Variants of a minibinder against a Streptomyces secreted protein

The target was a secreted protein from Streptomyces, or possibly one domain of it: MNWRDSRSWTESWDWGDAPAWAAFVLAALALWISIRAQRDGRRSADAAEKSGTAAEASVEEARLSRMASERSATVAEETLADQRREAAARRTVEEEASRPRPEFRIERSGRQGFRLRNAGTGPATGITVSDRGRSYTMDRIVDLTLQPGDAKAFMMLGTAGQPIPGTLYLTWDGQSEEVPVAIPDF

The starting design was this 64-residue minibinder: SARFYLEEVMNYFDEYGSPEEAEVLYREFEEFLHIFLREGVIDEREFEELLEEFRRFLEDRLHQ

Every structure and binding effect here was predicted by computer, not measured.

We began with E28F, in the binder's second helix. Glu28 formed a salt bridge with the target's Arg140, lay against Met138, and made backbone-mediated hydrogen bonds with Tyr136 and Asp139. The predicted effect on affinity was severely detrimental. The variant could not be placed reliably on the target, so there were no new contacts to inspect. Presumably a phenyl ring, with no charge or hydrogen-bonding group, could not stand in for the carboxylate.

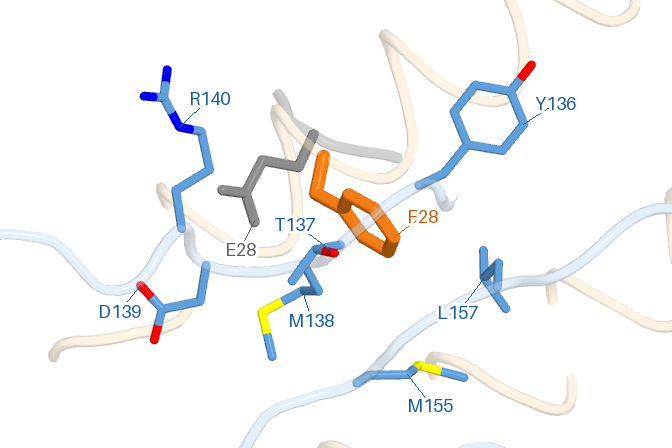
E28F, with the old side chain in gray, the new one in orange, and target residues including Tyr136, Met138, Asp139 and Arg140 in blue. These views use one predicted model apiece and draw its polar contacts as dashes; the discussion ignores those that don't recur across predictions.

Back in the starting design, F4D changed a first-helix phenylalanine that only grazed the target's Arg111 and Gln112. Due to this substitution, the modelled interaction was badly undermined. No dependable binding arrangement emerged, and such light contacts hardly explain so large a loss. Perhaps the ring helped support the binder's own fold.

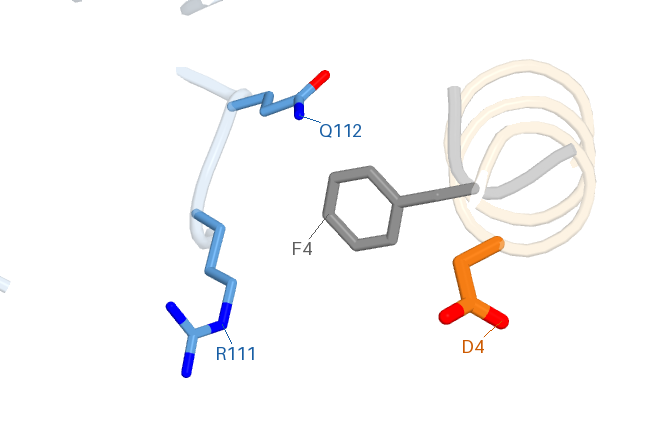
F4D beside the target's Arg111 and Gln112.

One turn along that helix, E8D shortened a glutamate that rested against the target's Gln112. When it was tried, binding dropped, according to the model, and the starting design stayed in place. Asp8 formed a salt bridge with the target's Arg111 but no longer lay against Gln112. In this background, the new charge pair apparently did not repay what was lost.

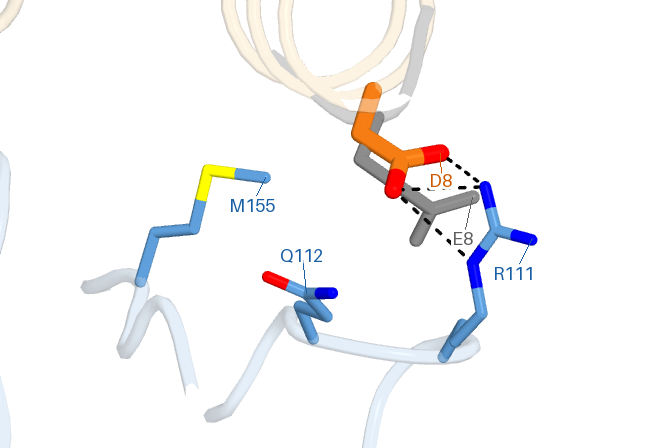
E8D with the target's Arg111, Gln112 and Met155.

Next came F36L, in the second helix, where Phe36 leaned on the target's Thr159. When it was introduced, predicted binding improved, and this variant became the running best. Leu36 only brushed Thr159, and the binder's Tyr16 lost its hydrogen bond to the target's Ser109, so the contacts do not account for the gain. A smaller side chain that favors helices may simply have fitted more comfortably beside this target loop.

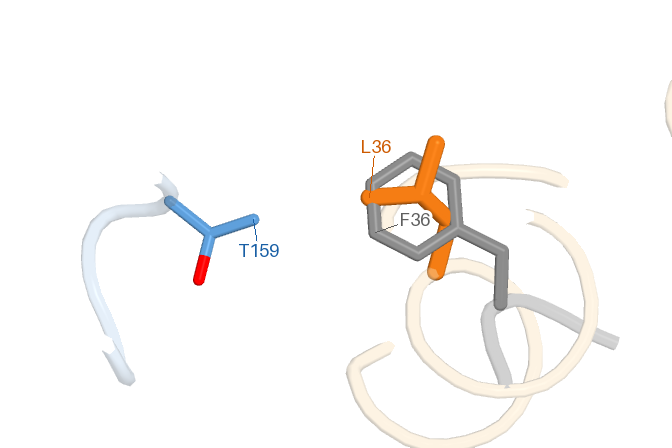
F36L next to the target's Thr159.

With Leu36 carried forward, Y5L took us to the first helix. Tyr5 lay against the target's Leu157 and hydrogen-bonded to the backbone of Gly158. The expected effect on affinity was strongly detrimental. Leu5 touched Leu157 and Gln112 of the target but lacked the hydrogen bond. The binder's Glu8 gained contacts with that same Gln112 and its neighbor Arg111, while Phe4, Val9 and Leu25 of the binder lost some packing. Tyrosine's reach and hydroxyl probably helped hold the binder in position.

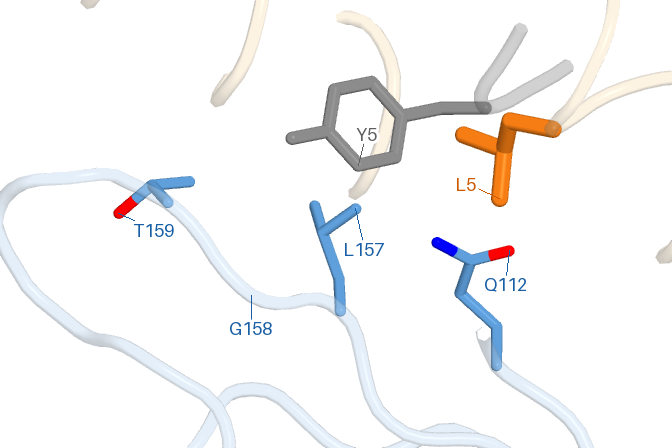
Y5L among the target's Gln112, Leu157, Gly158 and Thr159.

E31Y replaced a second-helix glutamate that touched and hydrogen-bonded to the target's Tyr136 and formed a salt bridge with Arg140. With this substitution, the computed interaction was undermined. Tyr31 kept the packing against Tyr136 but made neither polar link, which suggests that the acidic group was worth more here than extra aromatic surface.

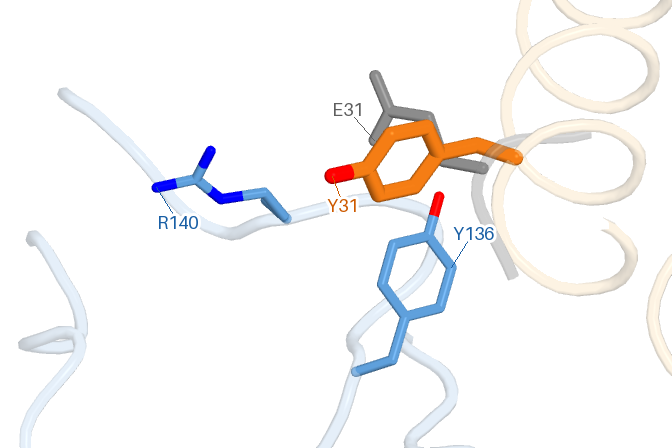
E31Y with the target's Tyr136 and Arg140.

A turn farther on, I35Y changed an isoleucine that also rested on the target's Tyr136. When we tried it, modelled binding fell. Tyr35 left Tyr136 for the target's Thr159 and Gln162, hydrogen-bonding to the threonine, and the binder's Glu8 lost its packing against the target's Gln112. The new loop contacts seem to have been a poor trade for a compact hydrophobic contact with the Tyr136 ring.

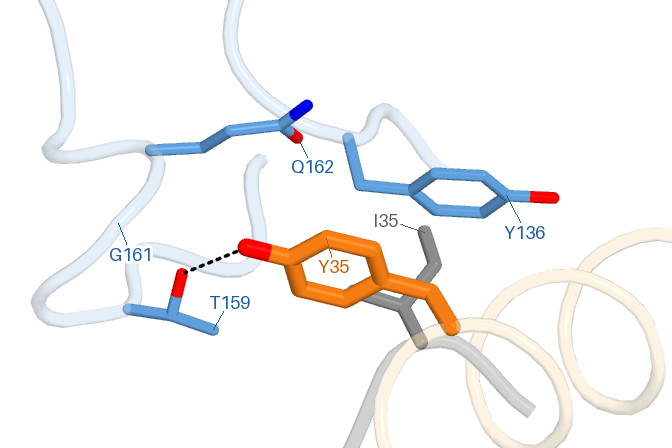
I35Y among the target's Tyr136, Thr159, Gly161 and Gln162.

Then came Y12V, in the first helix. Tyr12 lay across the target's Asp139, Ala153, Phe154 and Met155, with hydrogen bonds to Asp139 and to the backbone of Ala153 and Phe154. When valine was introduced into the running best, predicted binding was greatly weakened. The model gave no trustworthy placement for this variant. Valine is short and has no hydroxyl, so it probably could neither cover that target strand nor satisfy its polar backbone.

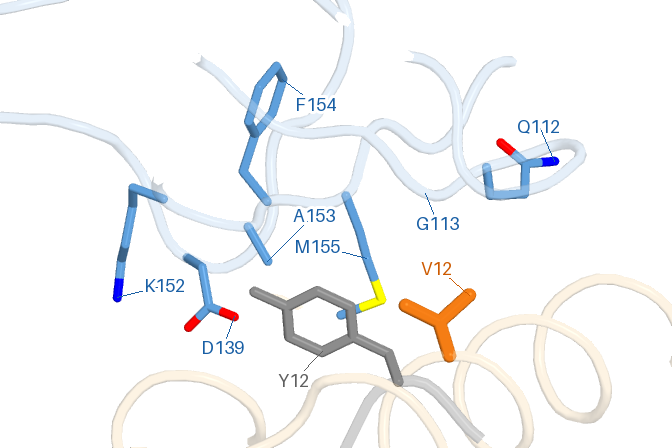
Y12V with target residues including Asp139, Ala153, Phe154 and Met155.

F29W enlarged a second-helix ring that sat against the target's Met138. Essentially no effect on affinity was expected, and Phe29 was retained. Trp29 met the same methionine and found no other partner. Either aromatic ring appeared adequate for that flexible, nonpolar side chain.

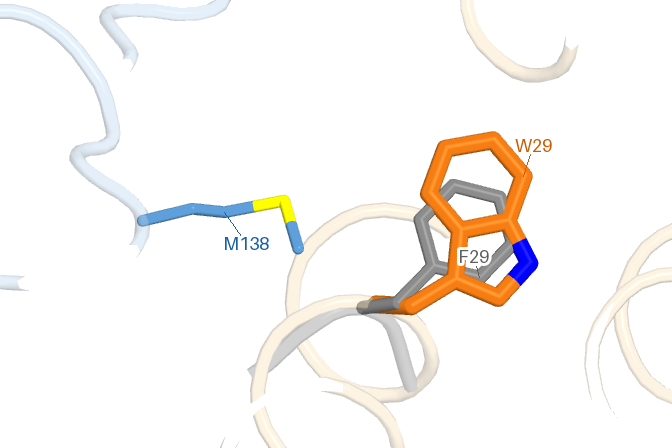
F29W beside the target's Met138.

Over in the third helix, D60E lengthened an aspartate that had no lasting contact with the target. The modelled interaction was undisturbed, and Asp60 stayed. Glu60 did not engage the target either, so keeping the same charge away from the interface presumably changed little.

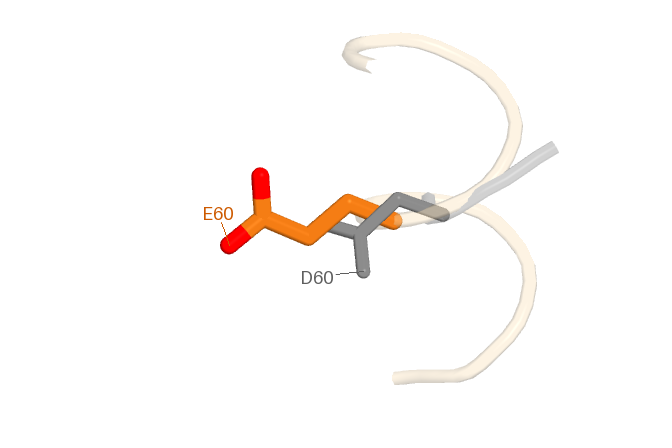
D60E, with no target residue near enough to be drawn.

E39T altered a second-helix glutamate that just skimmed the target's Thr159 and Gly161. When it was tried, binding held steady in the model, and the substitution was not kept. Thr39 made no persistent contact with the target, suggesting that those glancing touches had contributed little.

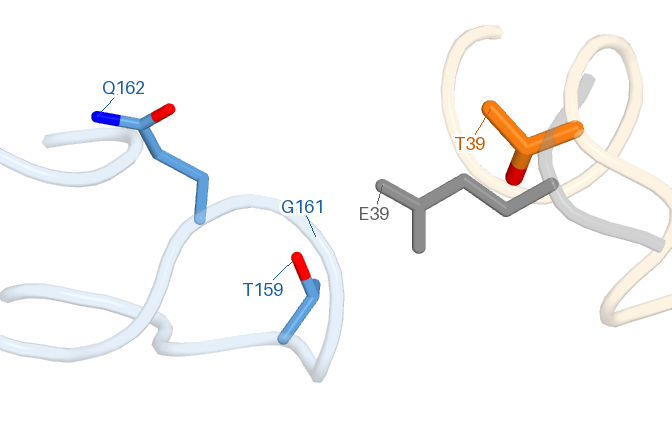
E39T near the target's Thr159, Gly161 and Gln162.

The next variant was E8D again, now in the design carrying Leu36. As before, Glu8 rested against the target's Gln112. When aspartate was introduced into the running best, predicted binding improved, and Asp8 was carried forward. This time it added packing against the target's Arg111 and a hydrogen bond with Gln112 to the Arg111 salt bridge. The binder's Tyr5 took over from Phe4 against Gln112, and its Tyr16 regained the hydrogen bond to the target's Ser109. The shorter acid apparently paid off when it could engage both loop residues. Leu36 may have allowed a subtly different seating, though the contacts do not show how.

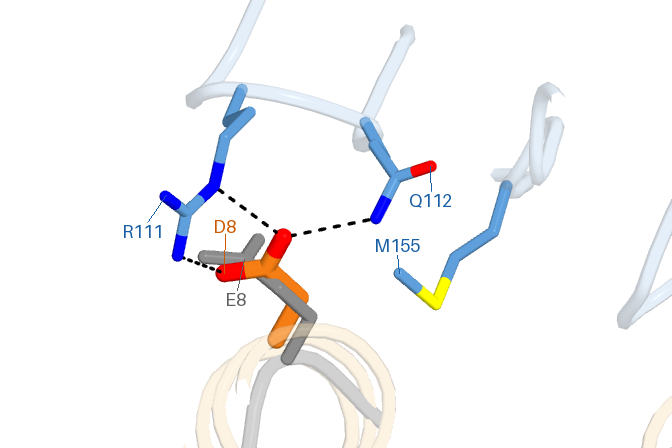
E8D alongside the target's Arg111, Gln112 and Met155.

E39A returned to the second helix, where Glu39 now hydrogen-bonded to the target's Thr159. The predicted effect on affinity was negligible, and glutamate remained. Ala39 had no stable contact with the target. Taken with the threonine variant, this suggested that the position mattered little, even when it offered a hydrogen bond.

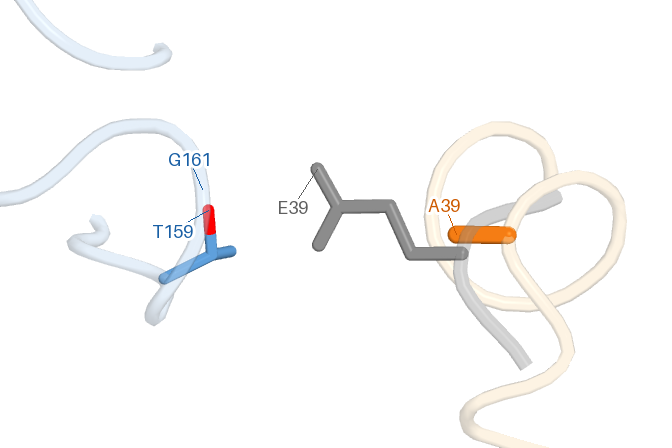
E39A near the target's Thr159 and Gly161.

E21K reversed a charge early in the second helix. Glu21 sat close to the target's Asp139, another acid, and its salt bridge to the target's Lys152, seen in the starting design, was by now absent. Due to this substitution, the computed interaction was reinforced, and Lys21 joined the running best. It lay against Asp139 and formed a salt bridge with it. Turning repulsion into attraction probably outweighed the cost of having the positive Lys152 nearby.

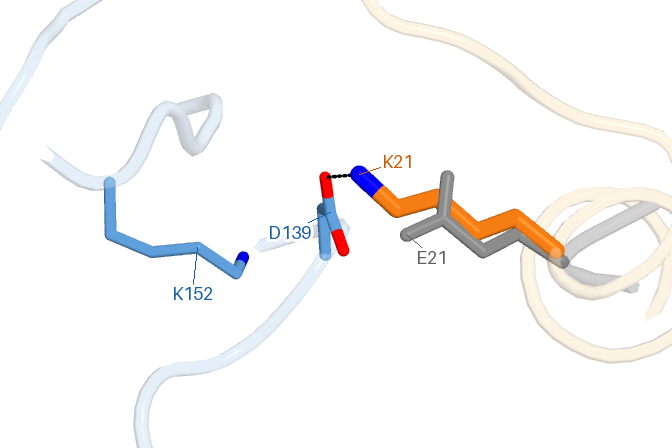
E21K with the target's Asp139 and Lys152.

At the same position, K21W replaced the lysine that paired with the target's Asp139 and sat near Lys152. When we tried it, binding dropped, according to the model, so lysine stayed. Trp21 found no steady partner, and the binder's Tyr16 lost its packing against the target's Ser109 and Arg115. Tryptophan avoided any repulsion, so the loss suggests that the positive charge itself was useful, although the ring's bulk may also have hurt.

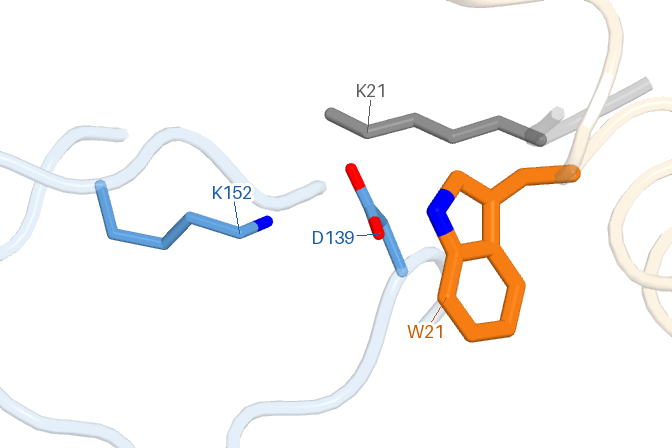
K21W with the target's Asp139 and Lys152.

V41Q changed a valine in the loop after the binder's second helix, which had no regular contact with the target. When it was introduced into the running best, predicted binding was left essentially unchanged, and Val41 was kept. Gln41 also stayed clear of the target, which probably explains why its polarity made so little difference.

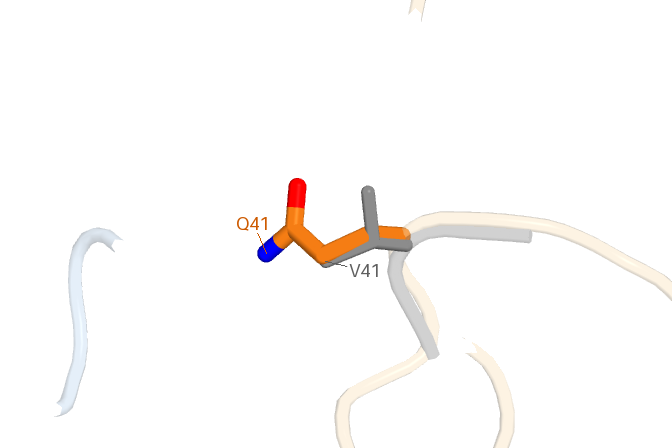
V41Q, with no target residue near enough to be drawn.

The best design overall carried F36L, E8D and E21K. It ranked far above the start in predicted binding, and its interface was modelled with confidence.

Its sequence was: SARFYLEDVMNYFDEYGSPEKAEVLYREFEEFLHILLREGVIDEREFEELLEEFRRFLEDRLHQ

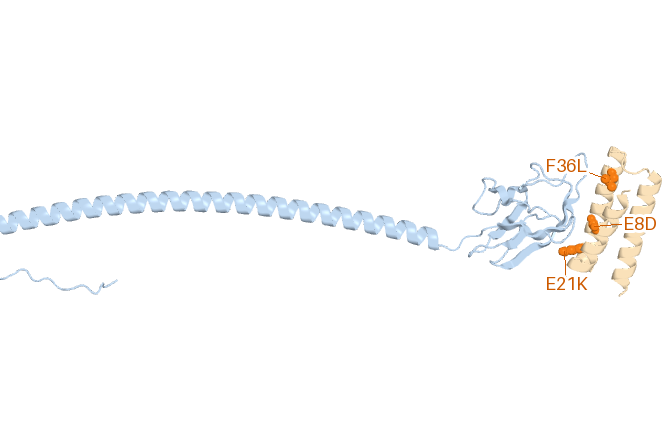
The whole final complex, with the target in pale blue, the binder in pale orange, and side chains that differ from the start as orange spheres.

So what did this target want from a binder? The predictions favored two helices laid against its strands and neighboring loops. On the binder's first helix, they favored tyrosines that could both pack and bond to backbone: Tyr5 at the target's Leu157 and Gly158, and Tyr12 along its Ala153 to Met155. Phe4 was also much preferred to aspartate, for reasons that remained unclear. On the second helix, they favored acids at positions 28 and 31 facing the target's Arg140, a lysine at 21 facing its Asp139, and a compact hydrophobic residue at 35 against its Tyr136. Leucine was preferred to phenylalanine at 36, and with that leucine present, so was the shorter acid at position 8, beside the target's Arg111 and Gln112.

The binder's Val9, Tyr16, Leu25 and Phe32 supplied further packing but were never varied. Position 29 accepted either aromatic ring, and positions 39, 41 and 60 were indifferent to the substitutions tried. The predictions argued against trading Tyr5 or Tyr12 for smaller aliphatic residues, and against putting bulky aromatics in place of the charges at 21, 28 and 31 or the isoleucine at 35. They also argued against trusting a new salt bridge or hydrogen bond on its own, without asking what it displaced and which design it sat in.